Student: One target arginine has an acidic residue from each antibody chain paired with it. What are these molecules?

Tutor: The target is the delta subunit of a Burkholderiales pyruvate:ferredoxin oxidoreductase or related enzyme, and the binder is an antibody Fv. Every structure and outcome here comes from a model's prediction, not from an experiment.

Student: Here is the target: MTAPRKALPVIDPQRCTGCGWCVGVCPPHVLSLQVKAGARFGPKRSVLHDAPGCTGCALCAVRCPFDAIRMVRTAT

And the starting Fv: VH: EVQLVESGGGLVQPGGSLRLSCAASGFTFSNYWIHWVRQSPGKGLEWVARILPKFGSTRYADSVKGRFTISADTSKNTAYLQMNSLRAEDTAIYYCSREDYSYGGAFLYWGQGTLVTVSS VL: DIQMTQSPILLSASVGDRVTITCRASQDIYDLLAWYQQRTNGSPRLLIYSADTLQSGVPSRFSGSRSGTDFTLTISSLQPEDEADYYCQQLSTNSDTFGAGTKVEIK

Predicted complex (target, then binder):
Amino acid sequence: MTAPRKALPVIDPQRCTGCGWCVGVCPPHVLSLQVKAGARFGPKRSVLHDAPGCTGCALCAVRCPFDAIRMVRTAT
Amino acid sequence: EVQLVESGGGLVQPGGSLRLSCAASGFTFSNYWIHWVRQSPGKGLEWVARILPKFGSTRYADSVKGRFTISADTSKNTAYLQMNSLRAEDTAIYYCSREDYSYGGAFLYWGQGTLVTVSS
Amino acid sequence: DIQMTQSPILLSASVGDRVTITCRASQDIYDLLAWYQQRTNGSPRLLIYSADTLQSGVPSRFSGSRSGTDFTLTISSLQPEDEADYYCQQLSTNSDTFGAGTKVEIK
């Protein structure tokens, strides 16, 4: 696969409830639930922890029950 | 093993109301997006609405927003489609289906359908 | 809403022919496209998901491909039991739009 990535998921922390749906549906498992960086406590939100592993399939975004994820192409 | 059985179709006048049921078995009902898809002779398949019962999240086609309501009763493993302000163009066979995220969100399981006829 | 333009509307071919059905999306839908077969008096049957992945139990003469926003279902050697209606479905938005369908007839 030599084509550049088409899009990566971007999570809106205001809409994300930390429900874990996207983590379960992601085939390469590049999303996880994490507290804010630097925090030990607080609400968990979905985070793209393995951007290179993402295939850009958009399944996480289109099936998020809370519409918290958009697919965004990364400019070079 | 997975089964979806639609019911509640019938003949109704324009402006009337009807409630469809989709009885599910053979899977954990609350963990799947359940869809309604309708089919008419001139228009083929048309997606209508979906619900994820675990979170109560719903989505609707523009053609039915404000007139149709999808709901679910997890204690009965049943999804419902309440159809109000019915029009002639709502005449169709109504299917319920279950999407599978292991199959890219495609609809692997479909019911047999229930016929709704909206006619004067 | 995304428009899915499916062509042809009607396809008449002989047993053994290679046939192709095309769906064009009005915008990027990624690989979120499925193909369904519906025989007379039947419910739709999933053939292809994620644009090019063959569903279990579907004959290998069926295949799917993508070029940009153009998606193709191919039957490499048409069989009598393939006479049916075929639909594409996009899954990339909050509404799941189907193509208008293609009727495949055996000459």

Tutor: We number each chain sequentially, not by an antibody scheme. HC and LC mark heavy and light chain residues; unmarked ones are the target's. That arginine is Arg63, which forms salt bridges with HC Glu99 and LC Asp96. Each round is compared with the incumbent, the best design so far.

Student: Round one puts methionine in place of HC Phe55, HC Ser57 and HC Tyr101. The phenylalanine rests on Cys19, Pro65 and Phe66, the serine hydrogen-bonds to Pro65's backbone, and the tyrosine touches Val25.

Tutor: The predicted effect is strongly negative, and no reliable pose emerges. Losing two rings and a hydroxyl may be too much, but the edits can't be judged separately.

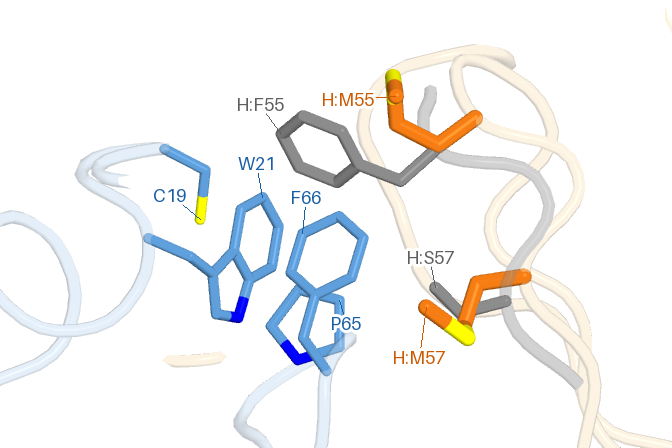
Methionines at HC 55 and 57, overlaid on the earlier pose near Cys19, Trp21, Pro65 and Phe66, with old side chains gray, new ones orange and target residues blue. Dashes in these pictures mark polar contacts in a single prediction; the description keeps to bonds found in a majority of the models.

Student: What about arginine in place of HC Tyr101, the CDR-H3 residue against Val25?

Tutor: That is computed to be favorable and gives a new incumbent. The arginine reaches Trp21 and Gly24 as well as Val25, so its long side chain probably covers this helix better. HC Arg50 also gains a hydrogen bond to Val62's backbone, while LC Leu32 leaves Ala58.

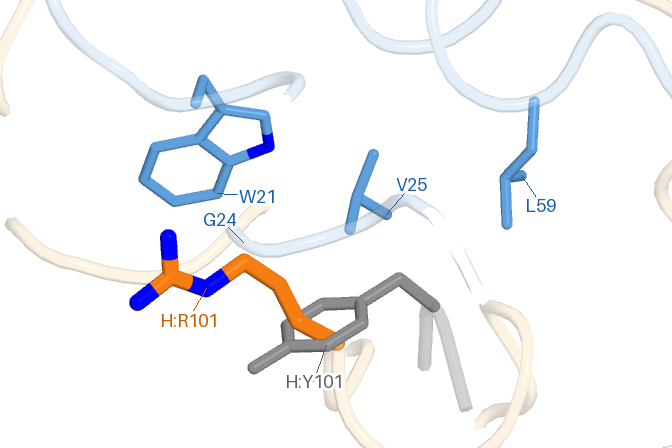
Arginine in place of HC Tyr101, with Trp21, Gly24, Val25 and Leu59.

Student: And tyrosine in place of HC Trp33, which lies against Trp21, Arg63 and Pro65 and hydrogen-bonds to Arg63's backbone?

Tutor: The predicted effect is neutral, so the incumbent stays. Tyrosine keeps everything except Pro65, though HC Arg59 loses its hydrogen bond to Cys64's backbone. Either ring with a hydrogen-bond donor seems to serve.

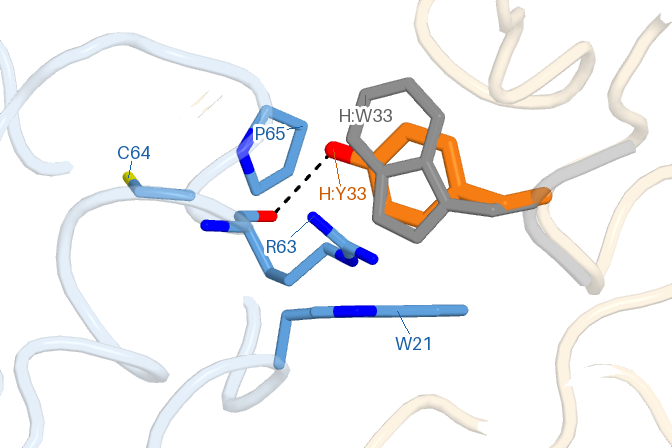
Tyrosine in place of HC Trp33, with Trp21, Arg63, Cys64 and Pro65.

Student: HC Leu52, in CDR-H2, sits against Trp21 and Pro65. What does arginine in its place do?

Tutor: It is computed to be highly unfavorable, leaving the model unsure of the pose. A long, charged side chain probably fits poorly where leucine meets two largely nonpolar rings.

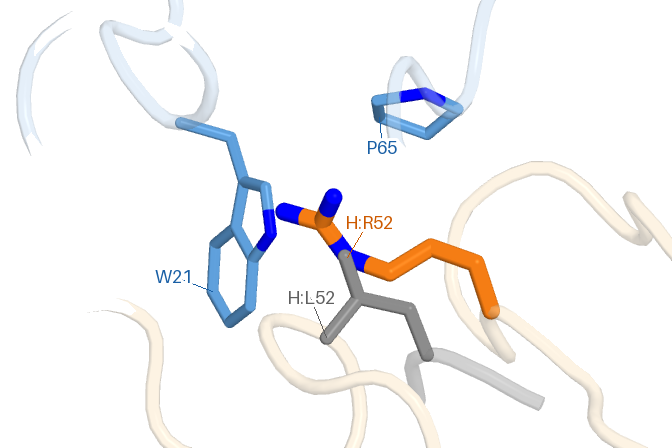
Arginine in place of HC Leu52, with Trp21 and Pro65.

Student: Round five has alanine in place of HC Arg59, arginine in place of LC Tyr30 and isoleucine in place of LC Thr93. The old arginine bonds to Asp67 and Cys64's backbone, the tyrosine covers Gly56 and Cys57, and the threonine grazes Val62 and Arg63.

Tutor: The predicted effect is very negative, with no dependable pose. Losing the Asp67 salt bridge could matter, but so could either light chain edit.

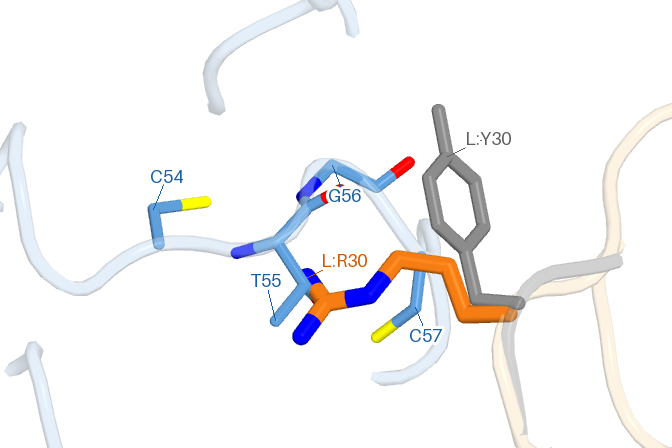
Arginine in place of LC Tyr30, overlaid on the earlier pose near Cys54, Thr55, Gly56 and Cys57.

Student: LC Ser92, in CDR-L3, only brushes Cys57, Ala58 and Val62. How does tryptophan in its place fare?

Tutor: It is computed to be unfavorable by a wide margin. The ring does settle against Cys57 and Ala58, so closer contact alone isn't enough. The loop may have little room for bulk here.

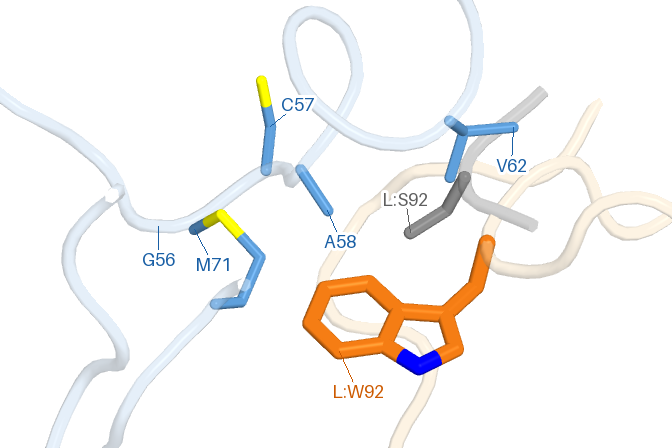
Tryptophan in place of LC Ser92, with Gly56, Cys57, Ala58, Val62 and Met71.

Student: Now arginine in place of LC Asp96, one of Arg63's salt-bridge partners.

Tutor: Here the predicted effect is large and negative. The new arginine hardly reaches Val62 and Arg63, and HC Trp33 and HC Arg50 stop packing against Arg63. New hydrogen bonds to it from the backbones of HC Asp100 and HC Arg101 don't compensate. Trading an attraction for like charges is the likely cost.

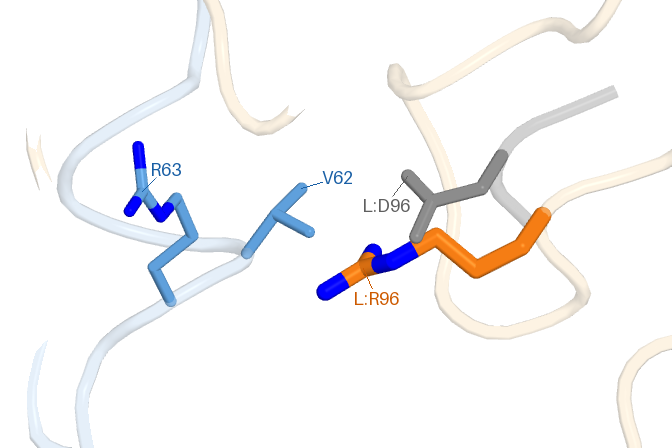
Arginine in place of LC Asp96, with Val62 and Arg63.

Student: What of leucine in place of HC Phe55, on the Cys19, Pro65 and Phe66 patch?

Tutor: The edit is computed to be strongly unfavorable. Leucine touches the same three residues, and HC Arg50 loses its packing on Arg63, which explains little. Perhaps a flat ring fits against proline and phenylalanine better than a branched chain.

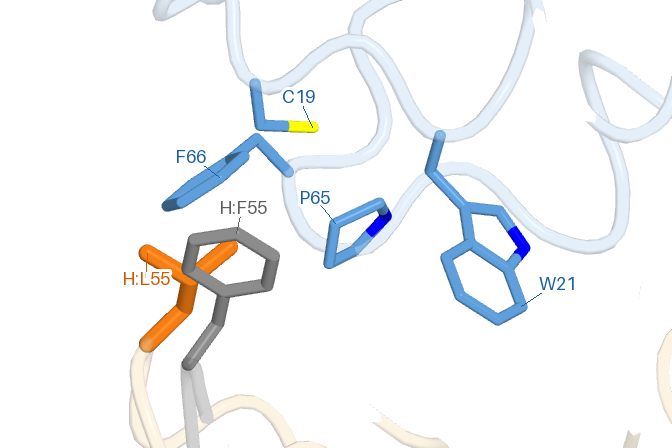
Leucine in place of HC Phe55, with Cys19, Trp21, Pro65 and Phe66.

Student: Round nine combines tyrosine in place of HC Trp33, asparagine in place of HC Ser57 and phenylalanine in place of LC Leu91. The tryptophan meets Trp21, Arg63 and Pro65, the serine bonds to Pro65's backbone, and the leucine skims Leu59 and Arg63.

Tutor: The predicted effect is positive, and all three carry forward. The tyrosine behaves as before, the asparagine touches Pro65 without the hydrogen bond, and the phenylalanine adds faint contact with Val62. Those contacts don't explain the gain. Since the tyrosine alone is neutral, the other edits or the combination probably account for it.

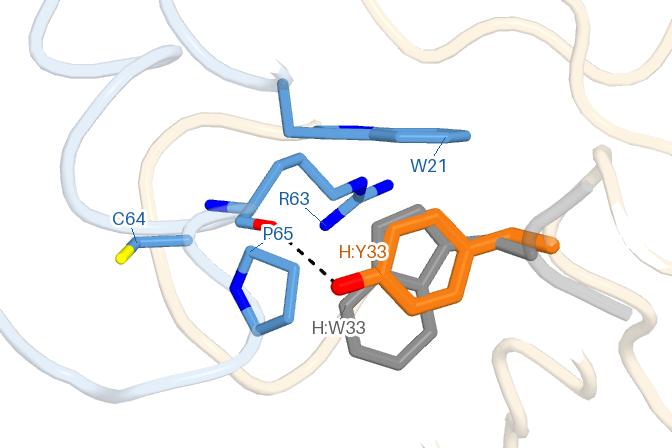
Tyrosine in place of HC Trp33, with Trp21, Arg63, Cys64 and Pro65.

Student: Next come phenylalanine in place of HC His35, glutamine in place of HC Phe55 and leucine in place of LC Phe91. The histidine just reaches Arg63, HC Phe55 covers its usual patch, and LC Phe91 grazes Leu59, Val62 and Arg63.

Tutor: Together they are computed to be very unfavorable, and the pose becomes uncertain. Losing the ring at HC 55 is a plausible cause, though nothing isolates it here.

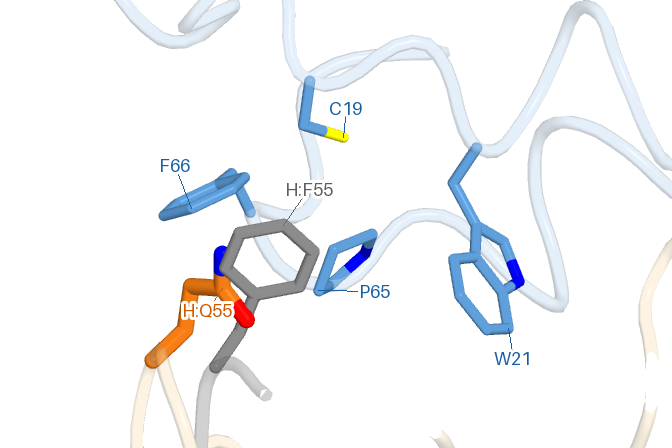
Glutamine in place of HC Phe55, with Cys19, Trp21, Pro65 and Phe66.

Student: On this incumbent, HC Phe55 still touches Cys19, Pro65 and Phe66. What happens with leucine in its place?

Tutor: Again the predicted effect is sharply negative. This time leucine misses Cys19, and LC Tyr30 loses a hydrogen bond to Gly56's backbone. Both backgrounds suggest that being hydrophobic isn't sufficient here.

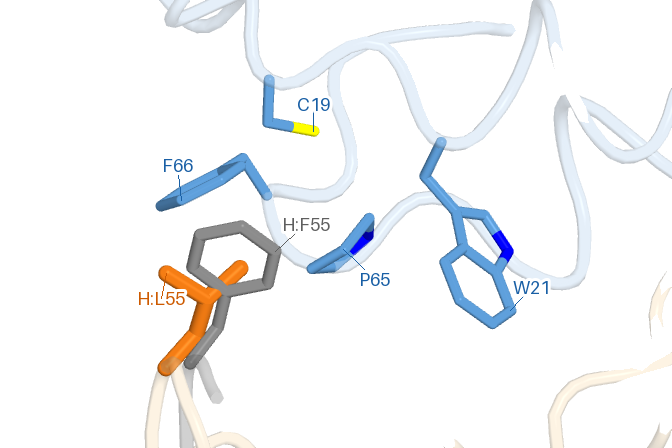
Leucine in place of HC Phe55 in round eleven, with Cys19, Trp21, Pro65 and Phe66.

Student: Round twelve has valine in place of LC Phe91, methionine in place of LC Ser92 and leucine in place of LC Thr93. All three old residues lightly touch Val62, with Cys57, Leu59 and Arg63 alongside.

Tutor: The set is computed to be heavily unfavorable. The pose moves, and none of the new residues keeps a stable contact. HC Arg50 lets go of Val62 and Arg63, and HC Arg101 of Gly24. This stretch of CDR-L3 may help seat the antibody despite its light touch.

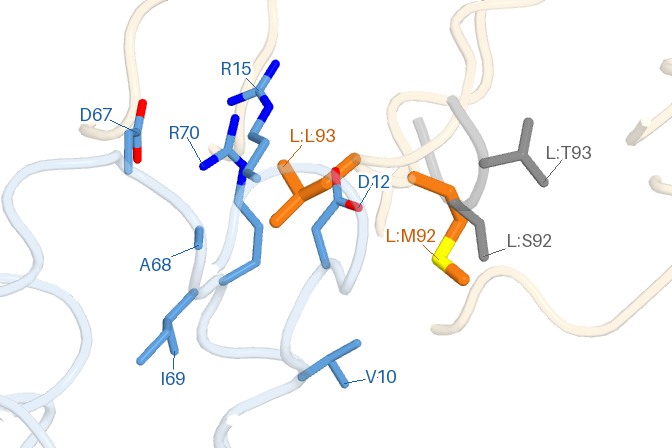
Leucine at LC 93 and methionine at LC 92 in superimposed models, with Val10, Asp12, Arg15, Asp67, Ala68, Ile69 and Arg70.

Student: And proline in place of LC Thr93, at the fringe of Val62 and Arg63?

Tutor: The predicted effect is about nil, and the incumbent holds. Proline packs against Val62, LC Asp28 pairs with Arg73, and LC Tyr30 gains Ala58 and Met71. However, the hydrogen bonds to Val62 and Gly56 go, and HC Arg101 leaves Trp21. The gains and losses may cancel.

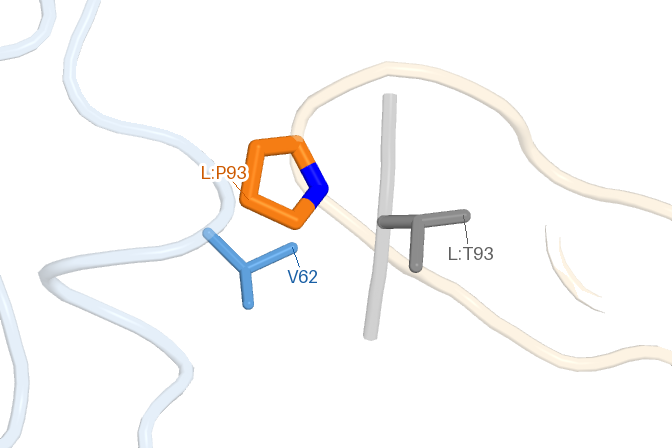
Proline in place of LC Thr93 in superimposed models, with Val62.

Student: HC Arg50 bonds to Val62's backbone and lies against Arg63, two positive charges side by side. What about tryptophan in its place?

Tutor: That is computed to be deeply unfavorable. Tryptophan finds no lasting contact, LC Tyr30 loses Gly56, and LC Leu32 loses Cys57, despite gains at Pro65, Arg73 and Ala58. Nearby acidic residues may already offset the like charges, and a rigid ring may not fit the arginine's space.

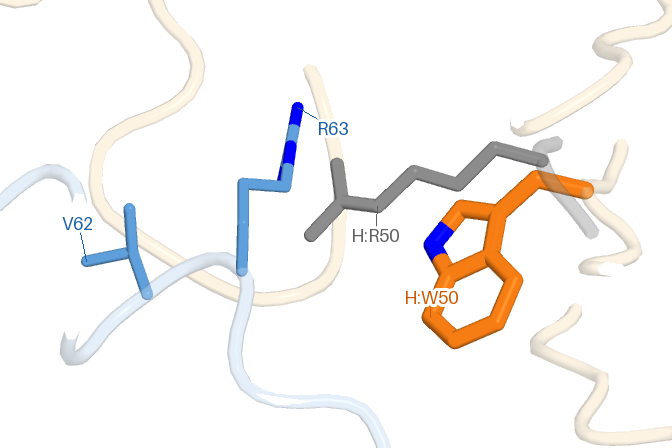
Tryptophan in place of HC Arg50, with Val62 and Arg63.

Student: Then there's glycine in place of HC Leu52, which contacts Trp21 and Pro65.

Tutor: The predicted effect is negative, and greatly so. Glycine scarcely meets Pro65, the pose changes, and HC Tyr33 slides from Trp21 and Arg63 to Cys64 and Pro65. With the arginine result, this suggests the spot needs a nonpolar side chain to fill it.

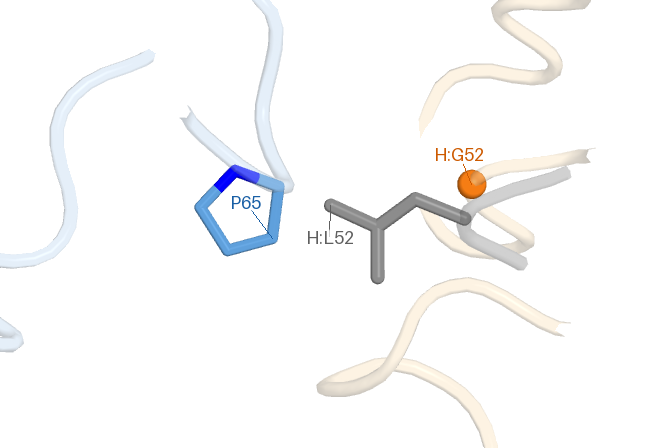
Glycine in place of HC Leu52 in superimposed models, with Pro65.

Student: How about tyrosine in place of HC Phe55, against Cys19, Pro65 and Phe66?

Tutor: It is computed to be neutral, so phenylalanine stays. Tyrosine keeps all three contacts, supporting the idea that the aromatic ring is what counts.

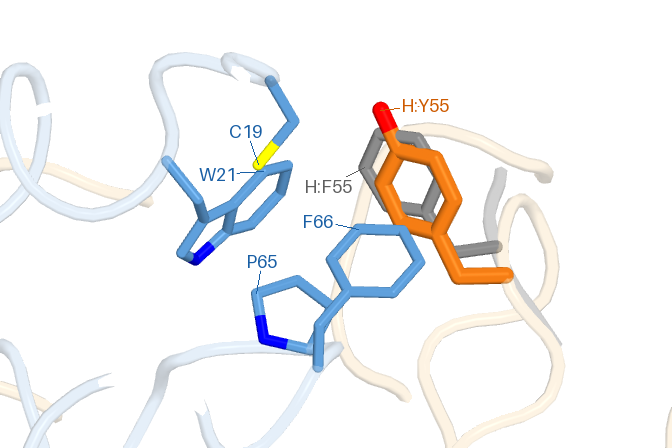
Tyrosine in place of HC Phe55, with Cys19, Trp21, Pro65 and Phe66.

Student: LC Ser92 now grazes Cys57 and Val62. What does isoleucine in its place give?

Tutor: A negative predicted effect, plain but not drastic. Isoleucine presses on Cys57 and no longer reaches Val62. As with tryptophan, a larger hydrophobic side chain seems to suit this spot less than serine.

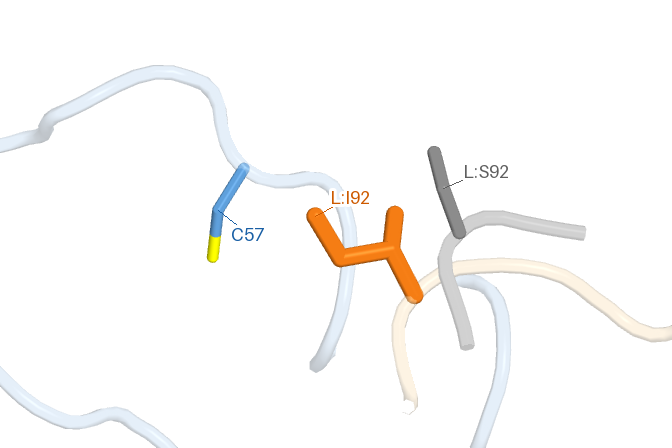
Isoleucine in place of LC Ser92, with Cys57.

Student: And alanine in place of HC Gly105, which sits at the edge of Leu59 and Arg63?

Tutor: This is computed to be favorable and becomes the incumbent. Alanine's own contacts remain faint. LC Asp28 gains Arg73 and LC Tyr30 gains Ala58 and Met71, while the Val62 and Gly56 hydrogen bonds and HC Arg101's contact with Gly24 disappear. Similar shifts accompany the neutral proline edit, so they hardly explain it. The methyl group may stiffen CDR-H3.

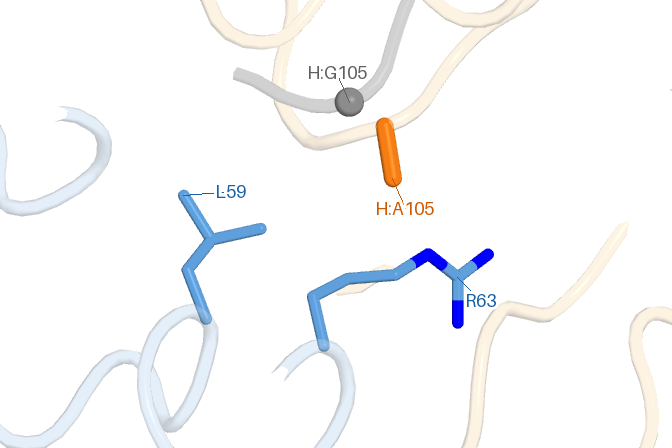
Alanine in place of HC Gly105, with Leu59 and Arg63.

Student: Which design is best overall?

Tutor: That one, carrying HC Tyr33, HC Asn57, HC Arg101, HC Ala105 and LC Phe91. It is predicted to be far better than the start, with a confidently modelled interface.

Its sequence is: VH: EVQLVESGGGLVQPGGSLRLSCAASGFTFSNYYIHWVRQSPGKGLEWVARILPKFGNTRYADSVKGRFTISADTSKNTAYLQMNSLRAEDTAIYYCSREDRSYGAAFLYWGQGTLVTVSS VL: DIQMTQSPILLSASVGDRVTITCRASQDIYDLLAWYQQRTNGSPRLLIYSADTLQSGVPSRFSGSRSGTDFTLTISSLQPEDEADYYCQQFSTNSDTFGAGTKVEIK

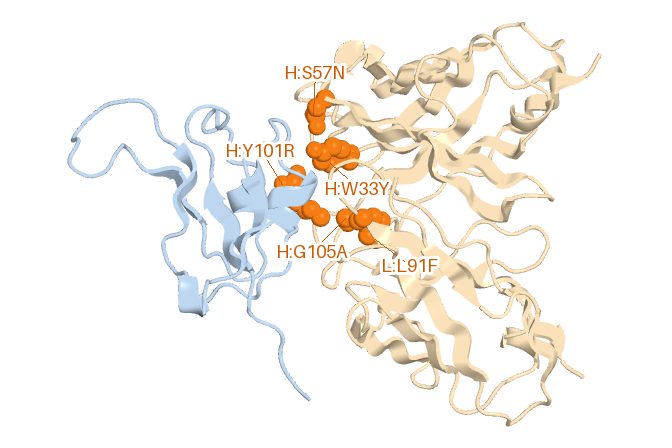
The whole final complex, with the target pale blue, the binder pale orange and side chains that differ from the start as orange spheres.

Student: So what does this target want from a binder?

Tutor: The predictions favor surrounding Arg63 with acidic partners at HC 99 and LC 96, a hydrogen-bonding aromatic at HC 33, and arginine at HC 50. Around Pro65, they favor leucine at HC 52 and phenylalanine or tyrosine at HC 55. Arginine at HC 101 suits Trp21 and Val25, and alanine edges out glycine at HC 105.

HC Arg59 pairs with Asp67, LC Asp28 with Arg73, and LC Tyr30 and LC Leu32 cover Ala58 and its neighbors, though no single edit tests these.

The predictions argue against reversing the charge at LC 96, charging or emptying HC 52, removing the ring at HC 55, putting tryptophan at HC 50, and replacing the small LC Ser92 with a bulky hydrophobic residue.